The target is a SnoaL-like domain-containing protein from Sphingomonas, possibly a single domain of it: MKFERTKARPVGADDERAIIAVLLRYATGIDSRDWPLFRTCFSDDFEADYGSFGKWRGPREITDYMRQAHAHLGPTLHRLTNFTVEDDSTHVRARSYVDALLMPLATGGPIHRGIGWYDDQMVRTSEGWKIARRQFTPVRLA

The starting binder is a nanobody: EVQLVESGGGVVQPGGSLRLSCVASRITVSDYWMAWYRQTPGNQRDWLATINAFGLIFYADSVKGRFTVSRDNAKNTVYLQMNSLRPEDTALYYCRDENDGYWGQGTLVTVSS

Folding the sequences together gives this model.
């Protein structure tokens, strides 16, 4: 599902920083294989659409997928850039690019790349900002 | 341990097609990252394509659009479909278990007029 577009406004600087910190925690959780940390990024009613990679509901399903997907990889670096954070009168939304470096366990193989972007709907909870909804748009696997 | 056996190599004219097979033993290919490489004399092995455990496929730019990786889980086999072959595709072709680093013995492809 794609986010509806309405008139967008900047969020406050503190909220912008906190939201970007959640997106970076997502990457840190995966790359350090810290699945408890990774799981904290998502609201209880989270929905993900990663296209052909899969669709998931709730923090448990996305965490199980990511743990399995990374179980047989060596080092990974999920590099996030080009953050935008906006309030469109209906939702607080974030966008980020991802350029994930994925190294095989066996030495001598290529460094693989998963390239695309995230469109995120963010919600404020009693535990801070969380990702409520994410769409991943793949651009290139190399 | 792990054994990978490539087959399907042969002599083909430019513009032709071949399908290579890699039959695995002692591993389940659908749980593994499996890759195809090729090697010409005097050179290192060049990576061509990888299929991961979830069926995502990565290609080197040099073969994207001409080569296709697929897998048959029931036969524990990974395939490399090679189309629009060129003389520079002449090489010894290997499959590799990217989890453990094991190689097959290779199968020779010769593209010549």
């Amino acid at each position: 599902m794609k986010f509806e577009r309405t008139k967008a406004r900047p969020v406050g600087a503190d909220d912008e920083r906190a939201i970007i910190a959640v997106l970076l925690r997502y990457a840190t959780g995966i790359d350090s294989r810290d699945w408890p940390l990774f799981r904290t990024c998502f609201s209880d009613d989270f929905e993900a659409d990663y296209g052909s990679f899969g669709k998931w509901r709730g923090p448990r399903e996305i965490t199980d997928y990511m743990r399995q997907a990374h179980a047989h990889l060596g080092p990974t670096l999920h590099r996030l850039t080009n953050f935008t954070v906006e309030d469109d009168s209906t939702h607080v939304r974030a966008r980020s690019y991802v350029d994930a470096l994925l190294m095989p366990l066996a030495t001598g193989g290529p460094i693989h790349r998963g390239i695309g972007w995230y469109d995120d709907q963010m919600v404020r909870t009693s535990e801070g900002w969380k990702i409520a909804r994410r769409q991943f748009t793949p651009v290139r696997l190399a | 341990e792990v054994q990978l056996v490539e087959s399907g190599g042969g002599v083909v004219q430019p513009g032709g097609s071949l399908r290579l097979s890699c039959v695995a033993s002692r591993i389940t290919v659908s749980d593994y990252w499996m890759a195809w490489y090729r090697q010409t004399p005097g050179n290192q092995r060049d990576w061509l394509a990888t299929i991961n455990a979830f069926g995502l496929i990565f290609y080197a730019d040099s073969v994207k659009g001409r080569f296709t990786v697929s897998r048959d889980n029931a036969k524990n086999t990974v395939y490399l479909q090679m189309n629009s072959l060129r003389p520079e595709d002449t090489a010894l072709y290997y499959c590799r278990d990217e989890n453990d680093g094991y190689w097959g013995q290779g199968t020779l492809v010769t593209v010549s007029s």

Residues are numbered sequentially along each chain, not by an antibody scheme. The site on the target comprises a helix (Tyr65, Gln68, Ala69), the loop after it (Ala71 to Leu73), a second loop (Pro104 to Pro110), and strand residues including Phe53, Leu102, His112 and Arg140 to Ala142. All structures and outcomes here are computed, and none has been tested by experiment. Each trial modifies the reference, the best design so far.

## Trial 1: positions 56, 58 and 97

The binder takes phenylalanine in place of Leu56, leucine in place of Phe58 and tyrosine in place of Asp97. Leu56 rests on target Phe53 and Leu141, Phe58 covers His112, Leu141 and Ala142, and Asp97 grazes Ala106. With these replacements, predicted affinity falls sharply, and the reference stands. No reliable pose emerges. Losing the ring at 58 or crowding either other position could be responsible.

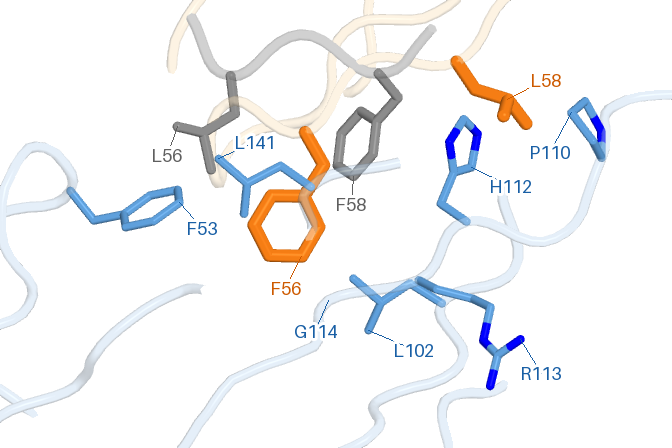
Leucine at 58 and phenylalanine at 56 near target Phe53, His112 and Leu141, with old side chains gray, new ones orange and target residues blue. Each close-up shows one of several predicted models, with close polar atoms joined by dashes; the text goes by what most predictions agree on, which may be fewer bonds.

## Trial 2: position 54

Isoleucine goes in place of Phe54, a CDR2 residue lying against target Tyr65, Gln68 and Ala69. The binder's modelled hold tightens, and this becomes the reference. Isoleucine meets the same three residues, suggesting that a compact aliphatic group fits the helix surface better than a ring.

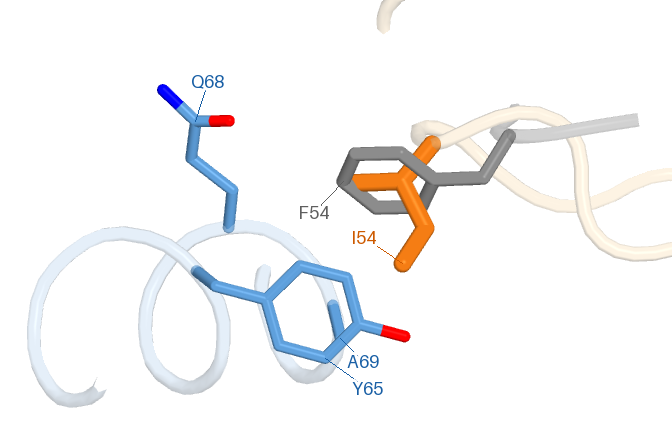
Isoleucine in place of Phe54, beside target Tyr65, Gln68 and Ala69.

## Trial 3: positions 55 and 99

This trial puts arginine in place of Gly55, which has no steady target contact, and serine in place of Asn99, which brushes target His72, Leu105 and Ala106. The computed strength of binding grows, and both replacements carry forward. Ser99 sits against His72, hydrogen-bonds to its backbone and forms a main-chain bond with Ala106, while binder Tyr32 also settles on His72. Arg55 finds no lasting partner, so serine is the likelier contributor, though it is not isolated.

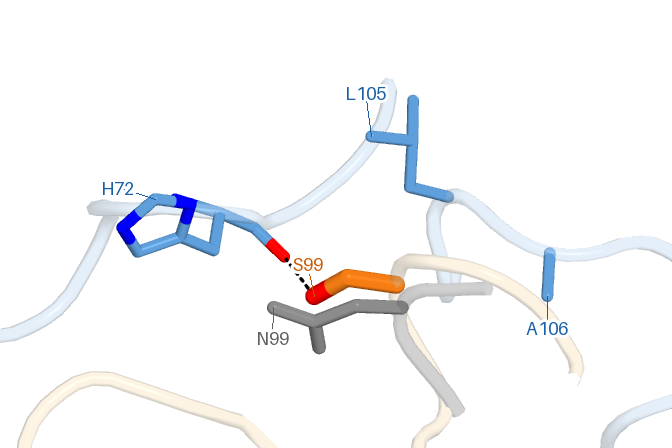
Serine in place of Asn99, beside target His72, Leu105 and Ala106.

## Trial 4: positions 56 and 57

Glutamate goes in place of Leu56, which leans on target Phe53, and asparagine in place of Ile57, which skims Leu141. The predicted effect is that binding gets weaker, so neither is kept. Glu56 reaches Phe53 and Leu141, Asn57 stays marginal, and binder Trp33 gains a hydrogen bond to the Ala69 backbone. Placing a charge against hydrophobic side chains may cost more than these contacts return.

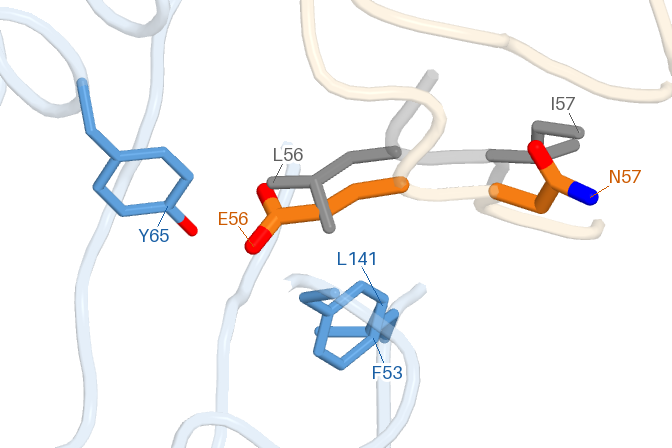
Glutamate at 56 and asparagine at 57, near target Phe53, Tyr65 and Leu141.

## Trial 5: positions 31, 56 and 98

The binder receives histidine in place of Asp31, methionine in place of Leu56 and aspartate in place of Glu98. Asp31 grazes target Ala71 and His72, Leu56 contacts Phe53, and Glu98 bonds backbone to backbone with Leu105 and Ala106. As a result, predicted affinity increases, and all three enter the reference. His31 remains peripheral, Met56 keeps Phe53, Asp98 retains only the Ala106 bond, and binder Trp33 leaves Leu102. These contacts do not explain the gain.

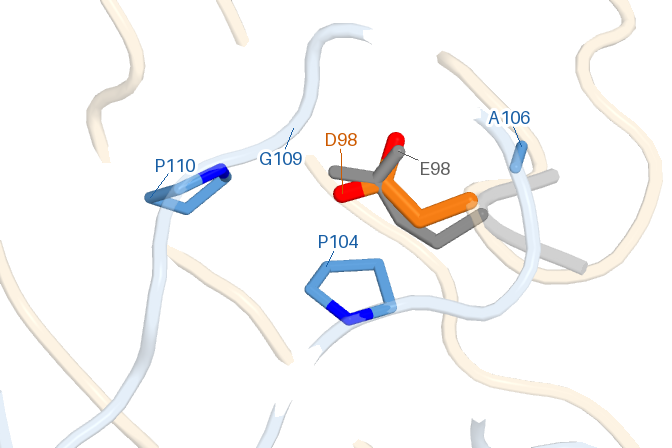
Aspartate in place of Glu98, near target Pro104, Ala106, Gly109 and Pro110.

## Trial 6: positions 32, 33 and 54

Here threonine goes in place of Tyr32, isoleucine in place of Trp33 and tryptophan in place of Ile54. Tyr32 lies on target His72, Trp33 contacts Leu73 and His112 and hydrogen-bonds to the Ala71 backbone, and Ile54 sits on the helix. Expected affinity falls steeply, and the variant is dropped. It cannot be placed with confidence. Removing two CDR1 aromatics and adding bulk against the helix are both plausible causes.

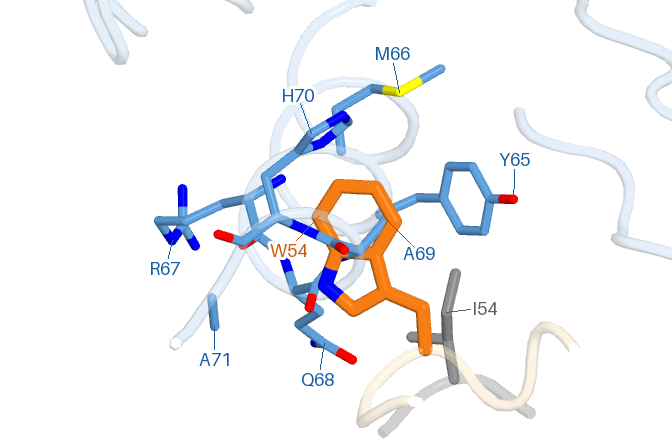
Tryptophan in place of Ile54, overlaid on the reference pose beside target Tyr65 through Ala71.

## Trial 7: positions 99 and 100

Asparagine goes in place of Ser99, which bridges target His72 and Ala106, and serine in place of Asp100, which just reaches Ala106. The predicted hold loosens, and the reference remains. Asn99 still meets His72 but lacks both hydrogen bonds, while Ser100 stays marginal. New packing of binder Trp33 on Leu102 and Asp98 on Pro104 apparently cannot compensate for the poorer fit at 99.

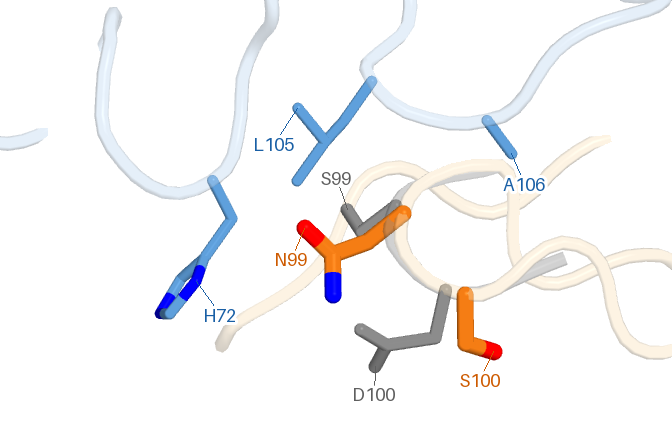
Asparagine at 99 and serine at 100, beside target His72, Leu105 and Ala106.

## Trial 8: position 31

The single replacement is asparagine in place of His31, which lightly touches target His72. The computed strength of binding persists at about the same level, and the reference keeps histidine. Asparagine makes equally faint contact, so this edge position probably contributes little directly.

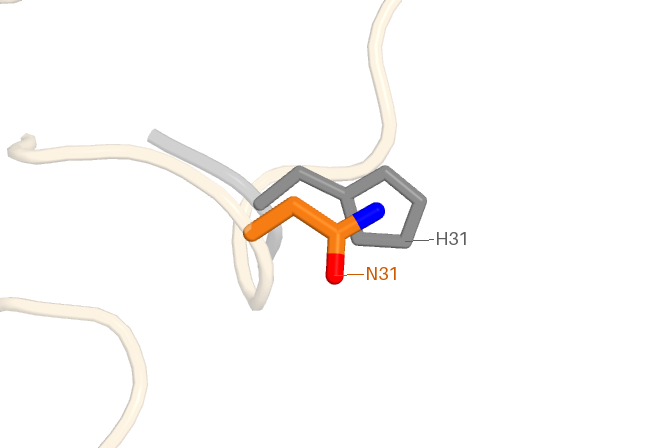
Asparagine in place of His31, with no target residue near enough to draw.

## Trial 9: positions 54, 98 and 99

Three starting residues return: phenylalanine in place of Ile54, glutamate in place of Asp98 and asparagine in place of Ser99. The outgoing residues contact the target helix, Ala106, and both His72 and Ala106, respectively. Binding is predicted to get much weaker, and none is retained. Phe54 and Glu98 keep the same partners, but Asn99 again loses both hydrogen bonds. That loss may compound the poorer fit of phenylalanine inferred in trial 2.

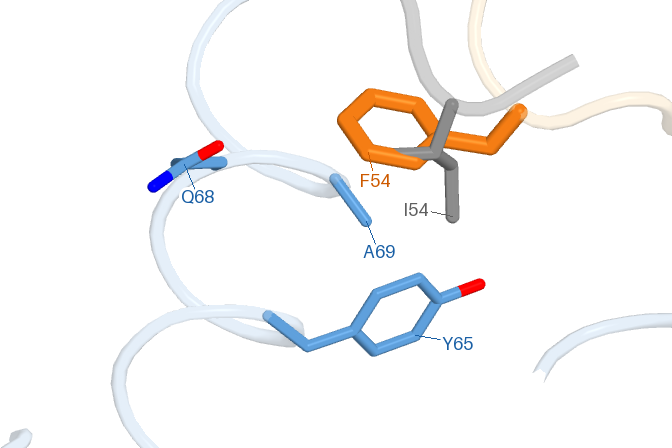
Phenylalanine in place of Ile54, against target Tyr65, Gln68 and Ala69.

## Trial 10: position 99

Threonine goes in place of Ser99, the link to target His72 and Ala106. As a result, predicted affinity decreases, and serine stays. Threonine preserves the packing and both hydrogen bonds, so the contacts offer no explanation. Its extra methyl group may fit awkwardly between the two target loops.

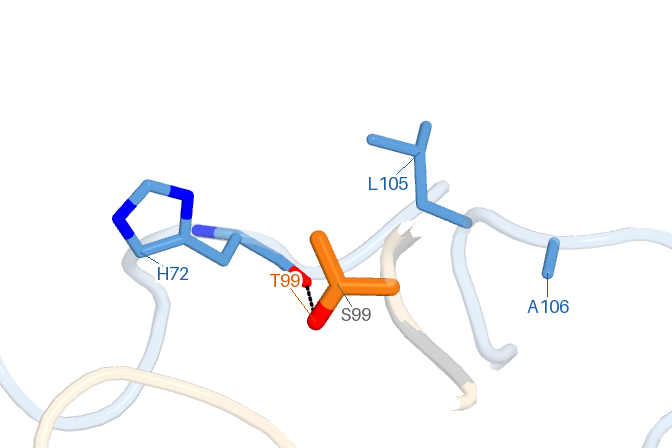
Threonine in place of Ser99, beside target His72, Leu105 and Ala106.

## Trial 11: positions 56 and 100

The binder takes leucine in place of Met56, which rests on target Phe53, and glycine in place of Asp100, which grazes Ala106. Modelled affinity rises, giving a new reference. Both positions keep their contacts, and binder Asn52 gains a hydrogen bond to the Ala69 backbone. Leucine might steady CDR2, or glycine might ease the CDR3 turn, but the trial cannot separate them.

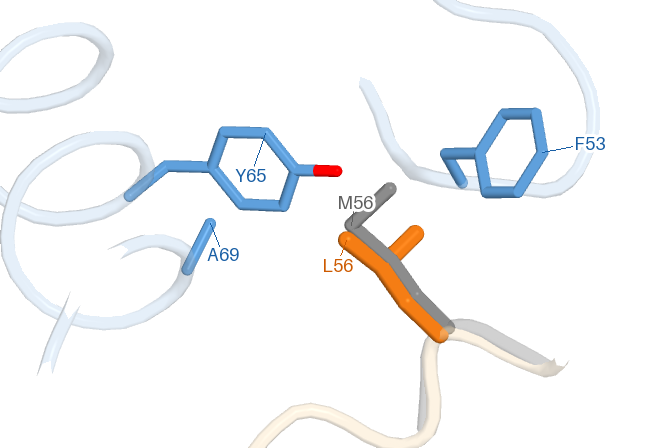
Leucine in place of Met56, near target Phe53, Tyr65 and Ala69.

## Trial 12: positions 52 and 98

Glycine goes in place of Asn52, which bonds to the target's Ala69 backbone, and glutamate in place of Asp98, which pairs with the Ala106 backbone. The expected hold loosens, and both are discarded. Glu98 adds a main-chain bond to Leu105, binder Ser99 meets Leu105, and Ala53 meets Ala69. However, Gly52 has no steady contact, Trp33 loses Ala71 and His112, and Ile54 loses Ala69. Asn52 may help seat these neighbours.

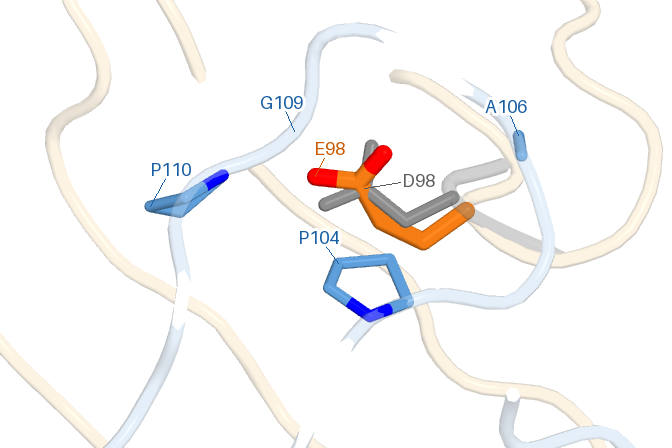
Glutamate in place of Asp98, near target Pro104, Ala106, Gly109 and Pro110.

## Trial 13: positions 54, 98 and 99

The current reference receives phenylalanine in place of Ile54, glutamate in place of Asp98 and asparagine in place of Ser99. The outgoing residues touch the target helix, Ala106 and His72, respectively. The predicted strength of binding shrinks greatly, and the reference is unchanged. Phe54 stays on the helix, Glu98 adds Pro104 and Leu105, and Asn99 meets Leu105 and this time bonds to the His72 backbone. Yet binder Tyr32 leaves His72, and Trp33 and Asn52 lose their hydrogen bonds. Extra CDR3 contacts seem a poor trade for those anchors.

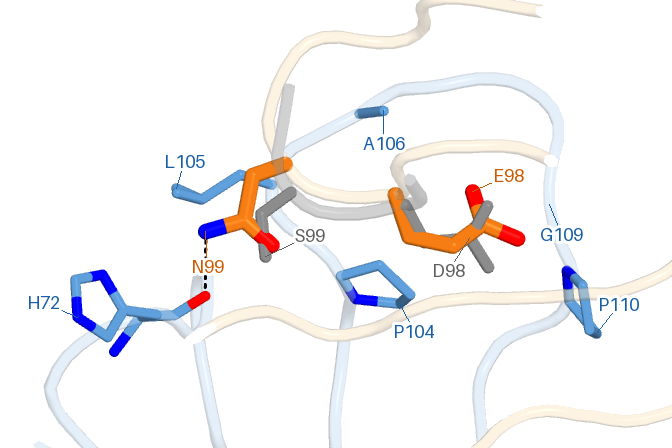
Glutamate at 98 and asparagine at 99, near target His72, Pro104, Leu105 and Ala106.

## Trial 14: position 96

Leucine goes in place of Arg96, which hydrogen-bonds to the backbone of target Thr107. The expected effect is that binding gets far weaker, so arginine stays. Leu96 makes no steady contact, and binder Asn52 loses its Ala69 bond, although Asp98 picks up Pro104. Arginine's reach and hydrogen-bond donors, which leucine lacks, probably secure this target loop.

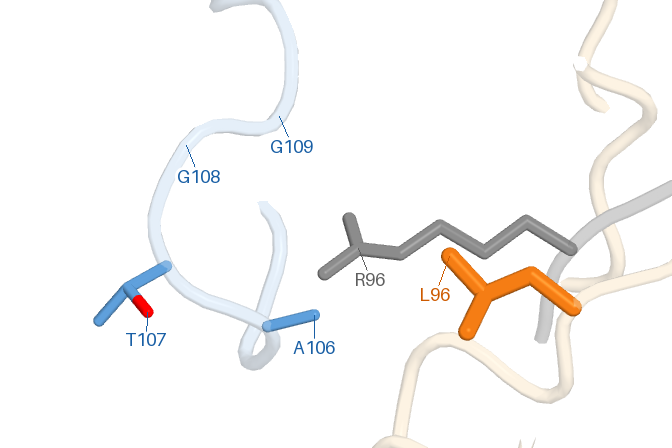
Leucine in place of Arg96, near target Ala106 through Gly109.

## Trial 15: positions 50, 59 and 100

This trial puts glutamate in place of Thr50, phenylalanine in place of Tyr59 and threonine in place of Gly100. Thr50 packs against and hydrogen-bonds to target His112, Tyr59 skims Leu141 and Ala142, and Gly100 brushes Ala106. As a result, computed affinity decreases sharply, and the reference stands. No dependable pose is found. A longer, charged residue against His112 is the leading suspect, though it is not tested alone.

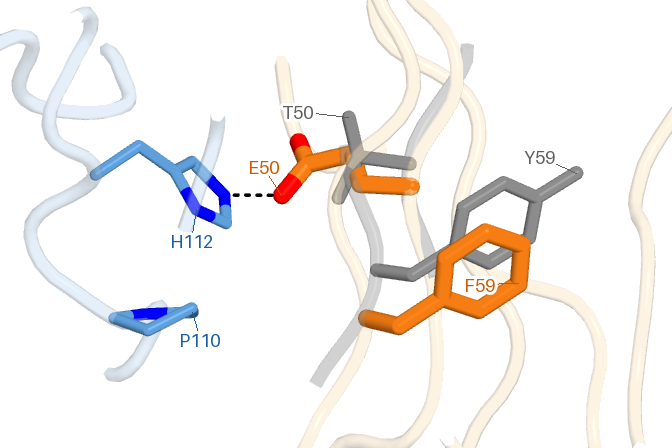
Glutamate at 50 and phenylalanine at 59, with target Pro110 and His112.

## The resulting design

The best design overall comes from trial 11: EVQLVESGGGVVQPGGSLRLSCVASRITVSHYWMAWYRQTPGNQRDWLATINAIRLIFYADSVKGRFTVSRDNAKNTVYLQMNSLRPEDTALYYCRDDSGGYWGQGTLVTVSS

It differs from the start by His31, Ile54, Arg55, Asp98, Ser99 and Gly100. Its modelled interface is confident, and it is predicted to bind far better than the starting nanobody.

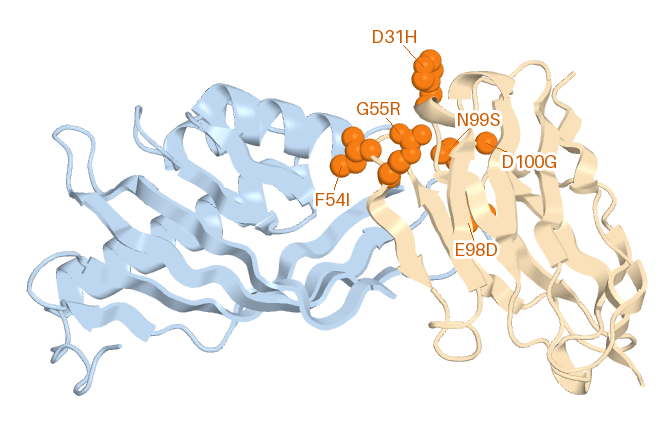
The whole complex, with the target pale blue, the binder pale orange and side chains that differ from the start as orange spheres.

## What this target wants

The predictions favor a hydrophobic core around target His112, formed by binder Trp33, Trp47 and Phe58, with the small, polar Thr50 supplying a hydrogen bond. Beside it, they favor compact isoleucine at 54 against the helix, leucine or perhaps methionine at 56 against Phe53, and Tyr32 on His72. Binder Asp61 forms a salt bridge with target Arg140, which also lies near the like-charged binder Lys64, but neither binder position is varied.

Around this core, the favored design bonds to the target's backbone: Trp33 to Ala71, Asn52 to Ala69, Arg96 to Thr107, Asp98 to Ala106 and Ser99 to His72. Single replacements support isoleucine at 54, a long hydrogen-bond donor at 96 and serine at 99, while position 31 accepts histidine or asparagine. Arg55, Asp98 and Gly100 are supported only in combination.

The predictions argue against a ring at 54, leucine at 96 and anything larger than serine at 99. Less certainly, they discourage glutamate at 50, 56 or 98, glycine at 52, and removing the aromatics at 32, 33 or 58.